Designing an antibody Fv against an acyl carrier protein

The target is an acyl carrier protein from Sporomusaceae, a member of a family of small helical proteins that carry growing acyl chains between enzymes. The site is a largely helical surface where exposed hydrophobic side chains lie among serines and acidic residues.

Target sequence: MDVNEIEKVIRGILAERVPGLKAEDIAPQAELSSLGLDSLAFSWVLADMEEAFDIVMQGSDILHLKTLAAAVEYVAKRLQKA

The binder is an antibody Fv made of heavy-chain (HC) and light-chain (LC) variable domains.

Starting sequence: VH: QVQLVESGGGLIQPGGSLRLSCAVSGFSIHRLPQTWVRQAPGKGLEWVSVISRRGKTTYADSVVGRFTISRDNSKNTLYLQMNSLRAEDTAVYYCASAGWFSGFLLLIFYWGQGTLVTVSS VL: DIQMTQSPSTLSASVGDRVTITCRASQSIESNLAWYQQKPGKAPKLLIYDGSTLESGVPSRFSGSGSGTEFTLTISSLQPDDFATYYCQQSDENLRVTFGQGTKVDIK

A model of the two together, with the target as the first chain:
Amino acid sequence: MDVNEIEKVIRGILAERVPGLKAEDIAPQAELSSLGLDSLAFSWVLADMEEAFDIVMQGSDILHLKTLAAAVEYVAKRLQKA
Amino acid sequence: QVQLVESGGGLIQPGGSLRLSCAVSGFSIHRLPQTWVRQAPGKGLEWVSVISRRGKTTYADSVVGRFTISRDNSKNTLYLQMNSLRAEDTAVYYCASAGWFSGFLLLIFYWGQGTLVTVSS
Amino acid sequence: DIQMTQSPSTLSASVGDRVTITCRASQSIESNLAWYQQKPGKAPKLLIYDGSTLESGVPSRFSGSGSGTEFTLTISSLQPDDFATYYCQQSDENLRVTFGQGTKVDIK
Repeated sequence: MDVNEIEKVIRGILAERVPGLKAEDIAPQAELSSLGLDSLAFSWVLADMEEAFDIVMQGSDILHLKTLAAAVEYVAKRLQKA
Repeated sequence: QVQLVESGGGLIQPGGSLRLSCAVSGFSIHRLPQTWVRQAPGKGLEWVSVISRRGKTTYADSVVGRFTISRDNSKNTLYLQMNSLRAEDTAVYYCASAGWFSGFLLLIFYWGQGTLVTVSS
Repeated sequence: DIQMTQSPSTLSASVGDRVTITCRASQSIESNLAWYQQKPGKAPKLLIYDGSTLESGVPSRFSGSGSGTEFTLTISSLQPDDFATYYCQQSDENLRVTFGQGTKVDIK
């Protein structure tokens, strides 16, 4: 799965979990905390990513997922090691 | 709309067994950790058990060896099998769904309304 | 297991009072602590996570502080809706969850 496909999937997950957010409107360097995610929505985003990419996220690794671009890079690295 | 509905509570004698069920609607239960939390009448919350997204189970010391958490993903239902019941197991039992957050914090977001289990002679 | 001890067990307060509730862990839990509010006959509601972060929709009169072993929930000006029981909660890497015993806030 290439980086563009990973980004498209993550954009879809974020847009689904934040009312009124359009996937195309998410700036790659915008902090995910600024998108209107509360703790419930963020927990669902993590669950959706684990299922979509068939990965297991570790608690400390989640601290590195601050932007869309960082999340895409994280998933790309995880899929390479798999 | 997420709903969790417990059932299976009732009156049972010490040493008896009960199986609690929790029907979940609004999402597939394998997507989040599921947990049981109990509350004795007039007392505080006590965590009982959790089943992780991948099926790992963990139990409170007060119930380990007597209670078993399980789920049936095809029925979207969480279970708690309670054996060798004691008077101190008398409580309202809540099923609940949780999510991981930063570090190891498990946040409990969705709660049922509870089912009462009374263990007395 | 990590023990979570709340104090006080009960308190009486009037509308407008500043209320402080403390939660102590038997060992460091860093910031892995949540606070819940429970009203009679209802399921708990998440108020604060990561020790100090307010959940969406929670009034700003609620605040949390602390890390390591000692944590505080503060209500800056108690409102009628705030008479309830409050619980702290932690969890560890092995999926073990512990609640404090609770603090009941009663009307004076």

Numbering runs sequentially along each chain. Binder residues always carry HC or LC, and unlabelled residues belong to the target. All structures and binding outcomes here are computed, and none has been measured.

In the starting model, HC F27, HC R31 and HC L32 of CDR-H1 gather around W44. CDR-H2 meets the acidic E50 and D54, CDR-H3 lies across S39, L40, F42, S43 and W44, and the light chain touches D38 and S39. Each round makes one or more replacements in the best design so far, called the reference, and is judged against it.

Round 1 tests HC R54->G + LC T53->S, and the binder plausibly binds better, according to the prediction. HC R54, in CDR-H2, had formed a salt bridge with D54 and rested against V56, whereas glycine only grazes V56. LC position 53, in CDR-L2, has no lasting contact with either side chain.

The surrounding contacts also shift. HC R53 trades its salt bridge with E50 for one with E51, which HC R31 gives up, and gains a hydrogen bond to the I55 backbone. HC F104 comes to lie against G59. A flexible glycine may let the loop settle more favorably, although the two replacements cannot be credited separately. Both are carried forward as the new reference.

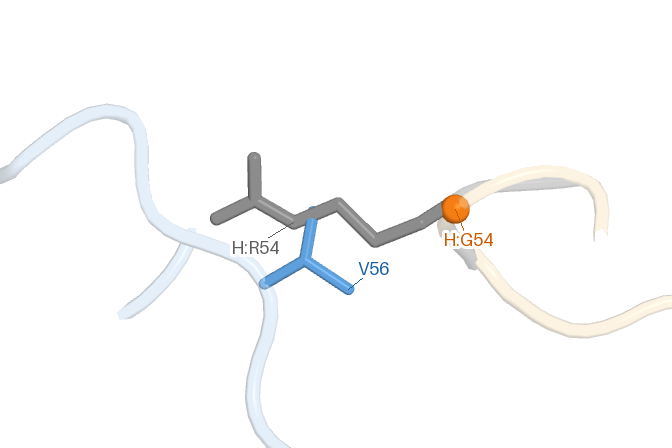
HC R54->G near target V56, with the old binder laid onto the new pose, the old side chain in gray, the new residue in orange and the target in blue. Only one of the repeated predictions is pictured each time, with dashes for its possible hydrogen bonds; the text counts only contacts that most of the models share.

When HC R31->Y + HC L32->Y goes into the binder in round 2, predicted affinity falls sharply. Both original CDR-H1 residues lie against W44, and HC R31 also pairs with D48, despite the like charge of R17 nearby. The variant cannot be placed on the target with confidence, so its contacts are unknown. Tyrosine cannot supply the salt bridge, and two adjacent rings may crowd W44, but either replacement could be responsible. Neither is kept.

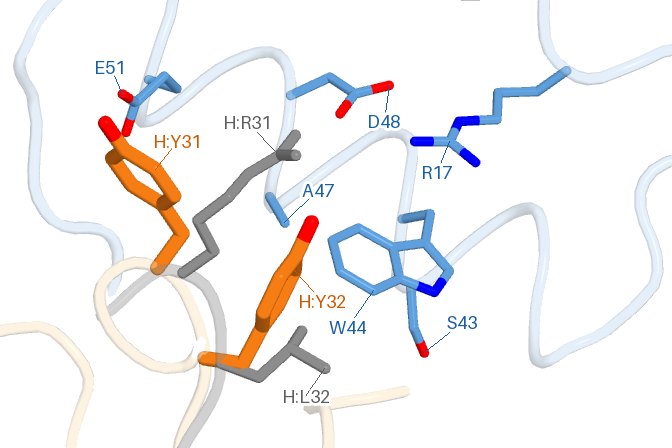
HC R31->Y + HC L32->Y laid onto the earlier design's pose, near target R17, W44, D48 and E51.

In round 3, there is reason to expect that HC F109->L + HC Y110->F makes binding much weaker. In CDR-H3, HC F109 spans S39, L40 and S43, while leucine reaches only L40. Phenylalanine at HC position 110 still meets L40, but lacks the hydroxyl of tyrosine and loses the hydrogen bond to W44. Farther away, the hydrogen bond from HC H30 to E51 disappears, as do the links from HC R53 to E51 and I55. New contacts with A47 and E50 apparently do not compensate, and the reference stands.

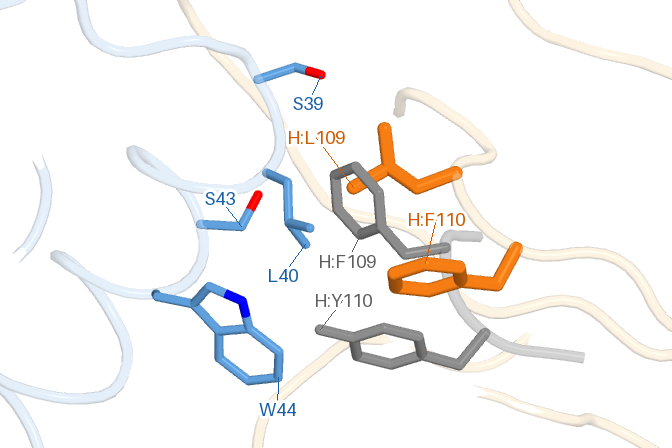
HC F109->L + HC Y110->F beside target S39, L40, S43 and W44.

Round 4 makes HC F109->L alone, which weakens predicted binding. Leucine again holds L40 and lets go of both serines, suggesting that a branched side chain covers this stretch of helix less well than a flat ring. The loss is smaller than in round 3, so the HC Y110 hydroxyl probably contributed there too. The replacement is dropped.

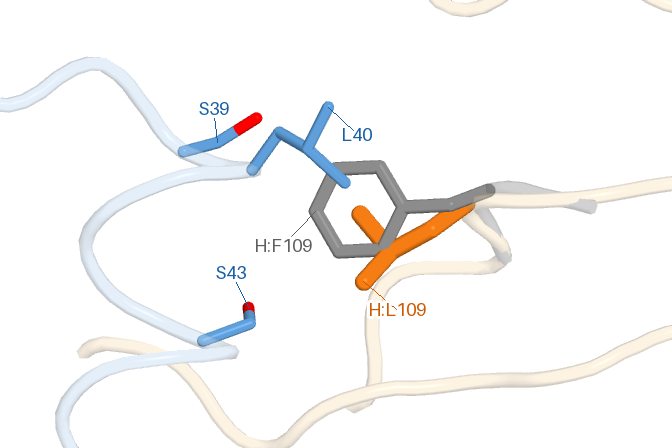
HC F109->L beside target S39, L40 and S43.

The binder bearing HC W100->L, in round 5, is modelled to engage the target about as tightly as the reference does. This CDR-H3 tryptophan touches G59 and I62 and hydrogen-bonds to S43 through its backbone. Leucine retains the backbone bond and the I62 contact but loses G59, while HC R53 picks up a salt bridge with E50. A smaller hydrophobic group seems sufficient here, but with no gain the tryptophan stays.

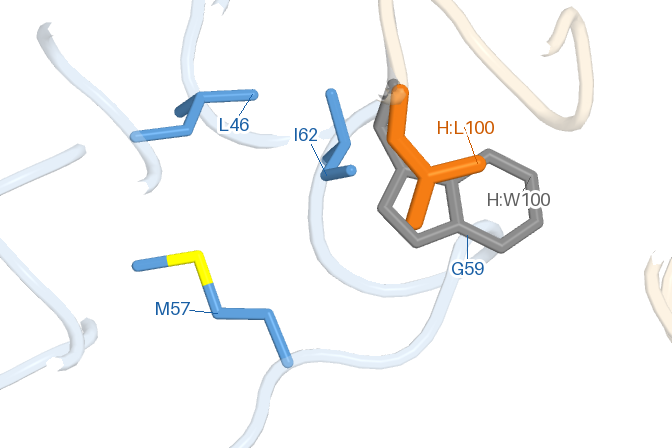
HC W100->L among target L46, M57, G59 and I62.

The round 6 variant, HC L32->I + HC G99->R, gives a large loss of predicted affinity. Isoleucine touches W44 as leucine did. HC G99, in CDR-H3, had scarcely brushed S43, and arginine now presses against S43 and L46 and forms a salt bridge with E50. HC R31 gains a bridge to E51, but HC H30 and HC R53 lose their bonds to that residue, and the HC W100 backbone releases S43.

New salt bridges therefore do not guarantee a better design. A long side chain in the space left by glycine may displace its neighbors, though the branching of isoleucine could also be at fault. Both replacements are discarded.

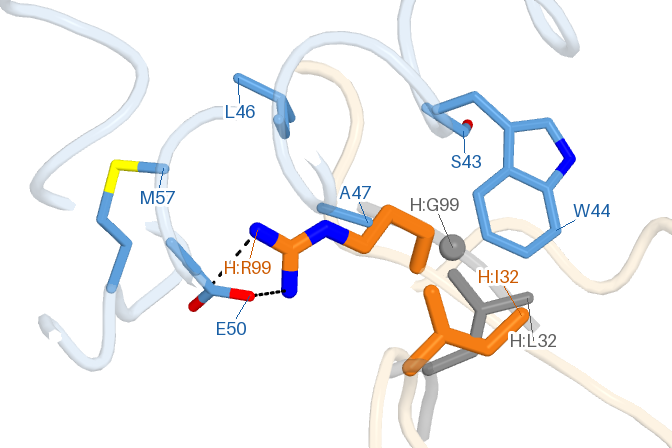
HC L32->I + HC G99->R among target S43, W44, L46 and E50.

With HC L32->R in place in round 7, the model suggests that the binder binds about the same. Arginine preserves the contact with W44, plausibly through its long aliphatic stem, and adds a hydrogen bond to S43. The three bonds lost in round 6 are lost here too, while HC R31 bridges to E51 and HC R53 to E50. The exchanges appear to balance, which suggests that those three bonds alone do not explain round 6. HC L32 is retained.

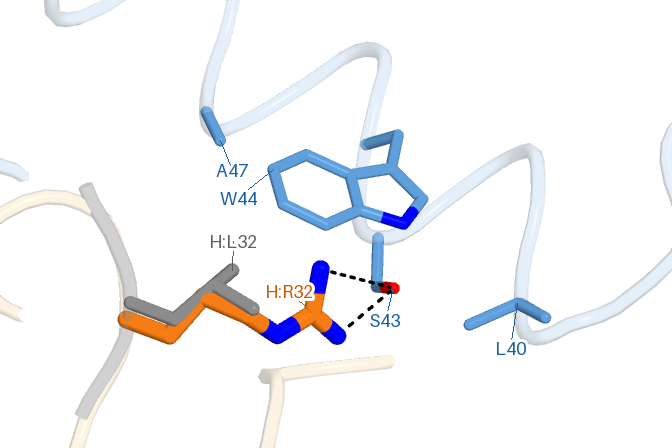
HC L32->R near target L40, S43, W44 and A47.

When round 8 introduces LC Y49->L, computed affinity roughly holds. This framework position rests against S39 with either side chain. The contact seems not to need an aromatic ring, and the reference is unchanged.

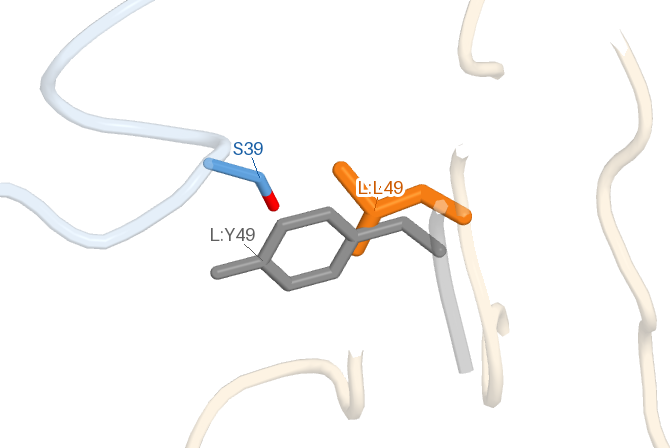
LC Y49->L beside target S39.

Round 9 brings HC F109->M, which is expected to make binding much weaker. Methionine keeps L40 and S43 but loses S39, which HC L107 now touches, and HC R53 switches from E51 to E50. The contacts do not explain why this fares worse than leucine. Both lack a rigid ring, however, and hydrophobicity alone appears insufficient at this position. Methionine is not adopted.

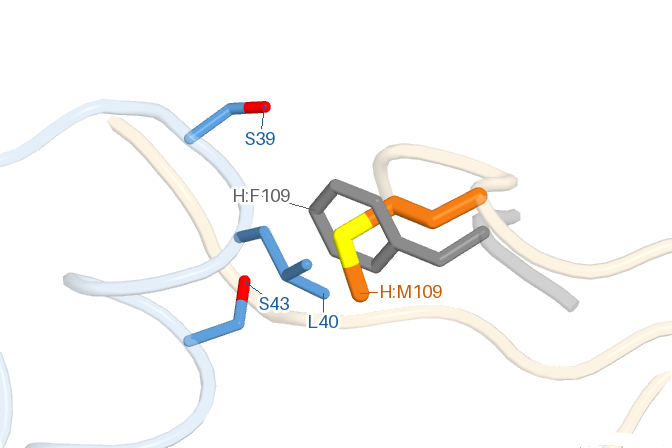
HC F109->M beside target S39, L40 and S43.

HC Y110->R, in round 10, greatly weakens binding in the prediction. Tyrosine lies against L40 and hydrogen-bonds to W44, whereas the arginine variant yields no dependable model of the complex. A flexible, charged side chain is probably a poor match for these two hydrophobic residues. Together with rounds 3 and 4, this suggests that both the ring and its hydroxyl are useful, and the tyrosine remains.

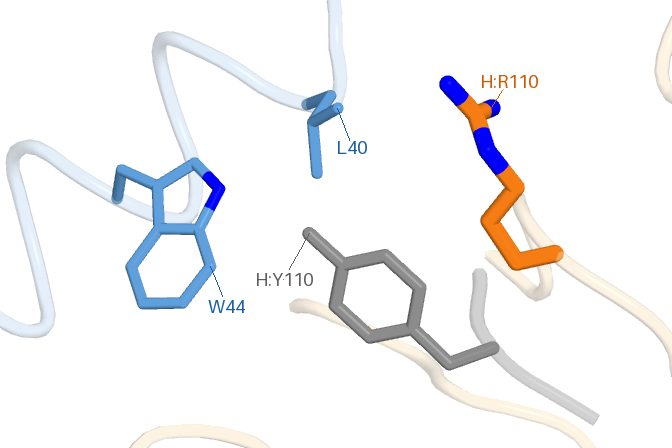
HC Y110->R with target L40 and W44.

In round 11, the binder bearing HC G103->K + HC F109->H is predicted to engage the target more tightly than the reference does. HC G103, in CDR-H3, had only skimmed G59, S60 and L63. Lysine lies against all three and forms a backbone-to-backbone hydrogen bond with G59, with no salt bridge involved. Histidine keeps a flat ring against S39 and L40 and adds a hydrogen bond to S43, which the phenylalanine side chain cannot make.

Elsewhere, HC W100 gains Q58 but loses its backbone bond to S43, HC F104 leaves G59, HC R53 moves from E51 to E50, and LC E55 settles against D38. A polar ring plausibly suits a patch of two serines and a leucine, but either replacement may supply the gain. The pair enters the reference.

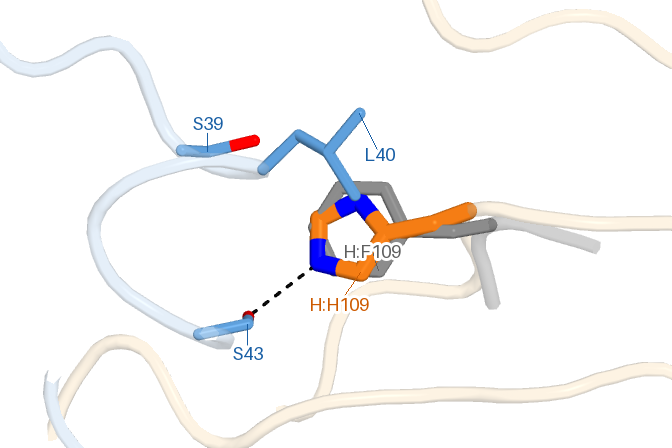
HC F109->H beside target S39, L40 and S43.

The round 12 variant, HC L32->T + HC G54->A, shows a steep loss of predicted affinity. In the reference, HC L32 lies on W44 and HC G54 just reaches V56. The variant has no reliable placement, so any explanation is tentative. Threonine may be too short to cover W44 as leucine and arginine do, or alanine may restrict a backbone shape that glycine allows. Neither is carried forward.

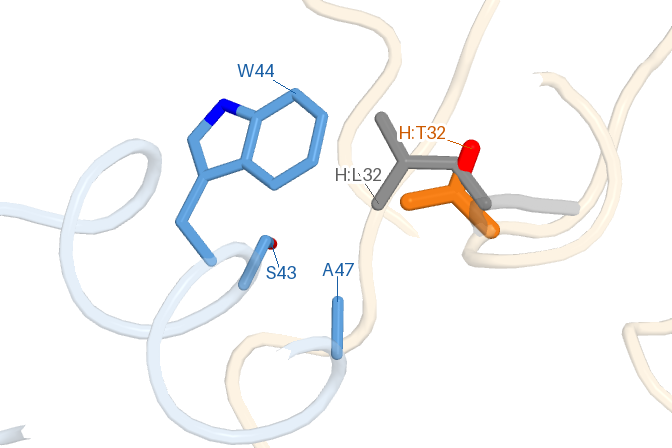
HC L32->T laid onto the earlier design's pose, near target S43, W44 and A47.

With LC N32->G in round 13, the binder is predicted to bind better. Neither residue at this CDR-L1 position makes a sustained contact with the target. HC K103 actually loses its packing against G59 and S60, and LC E55 its packing against D38, so the contacts do not explain the gain. An indirect effect on neighboring loops is possible. This variant becomes the reference.

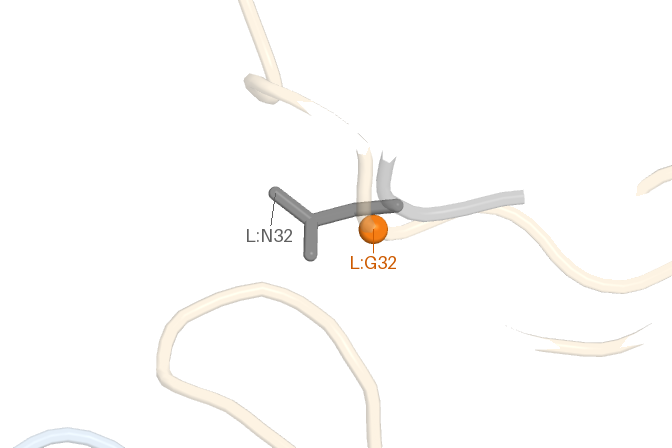
LC N32->G, with no target residue close enough to be drawn.

When LC Y49->F is made in round 14, modelled affinity stays about level. Phenylalanine meets S39 as tyrosine does, so the hydroxyl appears dispensable, in agreement with round 8. The reference keeps its tyrosine.

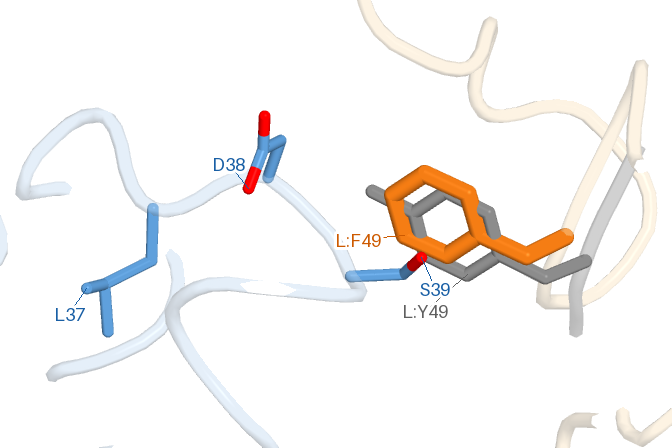
LC Y49->F near target L37, D38 and S39.

In round 15, HC H109->F + LC G32->Q is expected to make binding weaker. Phenylalanine covers S39, L40 and S43 as histidine does, but gives up the hydrogen bond to S43. Glutamine finds no stable target contact, and HC K103 gains a contact with L63. The lost bond is a reasonable explanation, but the variant also removes the glycine that helped in round 13, so the cause is unresolved. Neither replacement is kept.

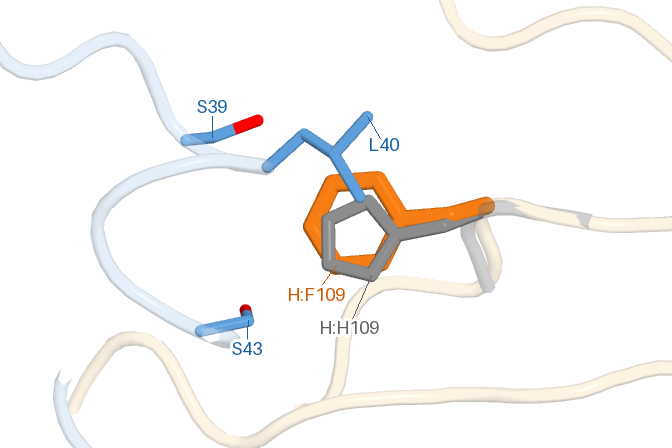
HC H109->F beside target S39, L40 and S43.

The best design overall is the one from round 13, carrying HC R54->G + HC G103->K + HC F109->H + LC N32->G + LC T53->S. Its interface is modelled with confidence, and it is predicted to bind far better than the starting Fv.

Final sequence: VH: QVQLVESGGGLIQPGGSLRLSCAVSGFSIHRLPQTWVRQAPGKGLEWVSVISRGGKTTYADSVVGRFTISRDNSKNTLYLQMNSLRAEDTAVYYCASAGWFSKFLLLIHYWGQGTLVTVSS VL: DIQMTQSPSTLSASVGDRVTITCRASQSIESGLAWYQQKPGKAPKLLIYDGSSLESGVPSRFSGSGSGTEFTLTISSLQPDDFATYYCQQSDENLRVTFGQGTKVDIK

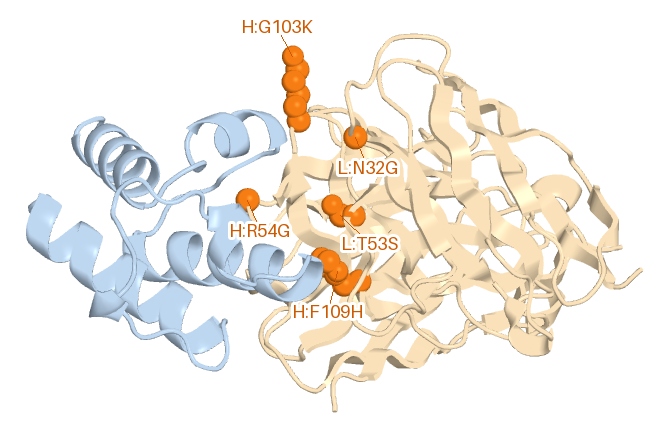
The whole final complex, with the target in pale blue, the binder in pale orange and the side chains that differ from the start as orange spheres.

For this target, the predictions favor close coverage of the helix bearing S39, L40, S43 and W44. HC position 109 does best with a flat ring, and the best design uses histidine, which also hydrogen-bonds to S43. HC position 110 favors tyrosine, with its ring on L40 and a hydrogen bond to W44. HC F27, HC R31 and HC L32 complete the surroundings of W44, with arginine also tolerated at HC position 32, and HC F101 covers F42.

Around this center, the favored design pairs HC R31 with D48 and hydrogen-bonds HC H30 to E51, HC R53 to the I55 backbone, HC K103 to the G59 backbone and LC E55 to S39. It has glycine at LC position 32 and HC position 54, although only the former was tested alone. HC position 100 accepts leucine, and LC position 49 accepts leucine or phenylalanine, without a predicted gain.

The predictions argue against leucine or methionine at HC position 109, and against arginine, and probably phenylalanine, at HC position 110. Paired changes that put tyrosines at HC positions 31 and 32, or a beta-branched residue at HC position 32 alongside a larger replacement for HC G54 or HC G99, also fare poorly. Although the site is acidic, none of the added arginines improves predicted binding, and fit around L40, S43 and W44 appears to matter more than extra salt bridges.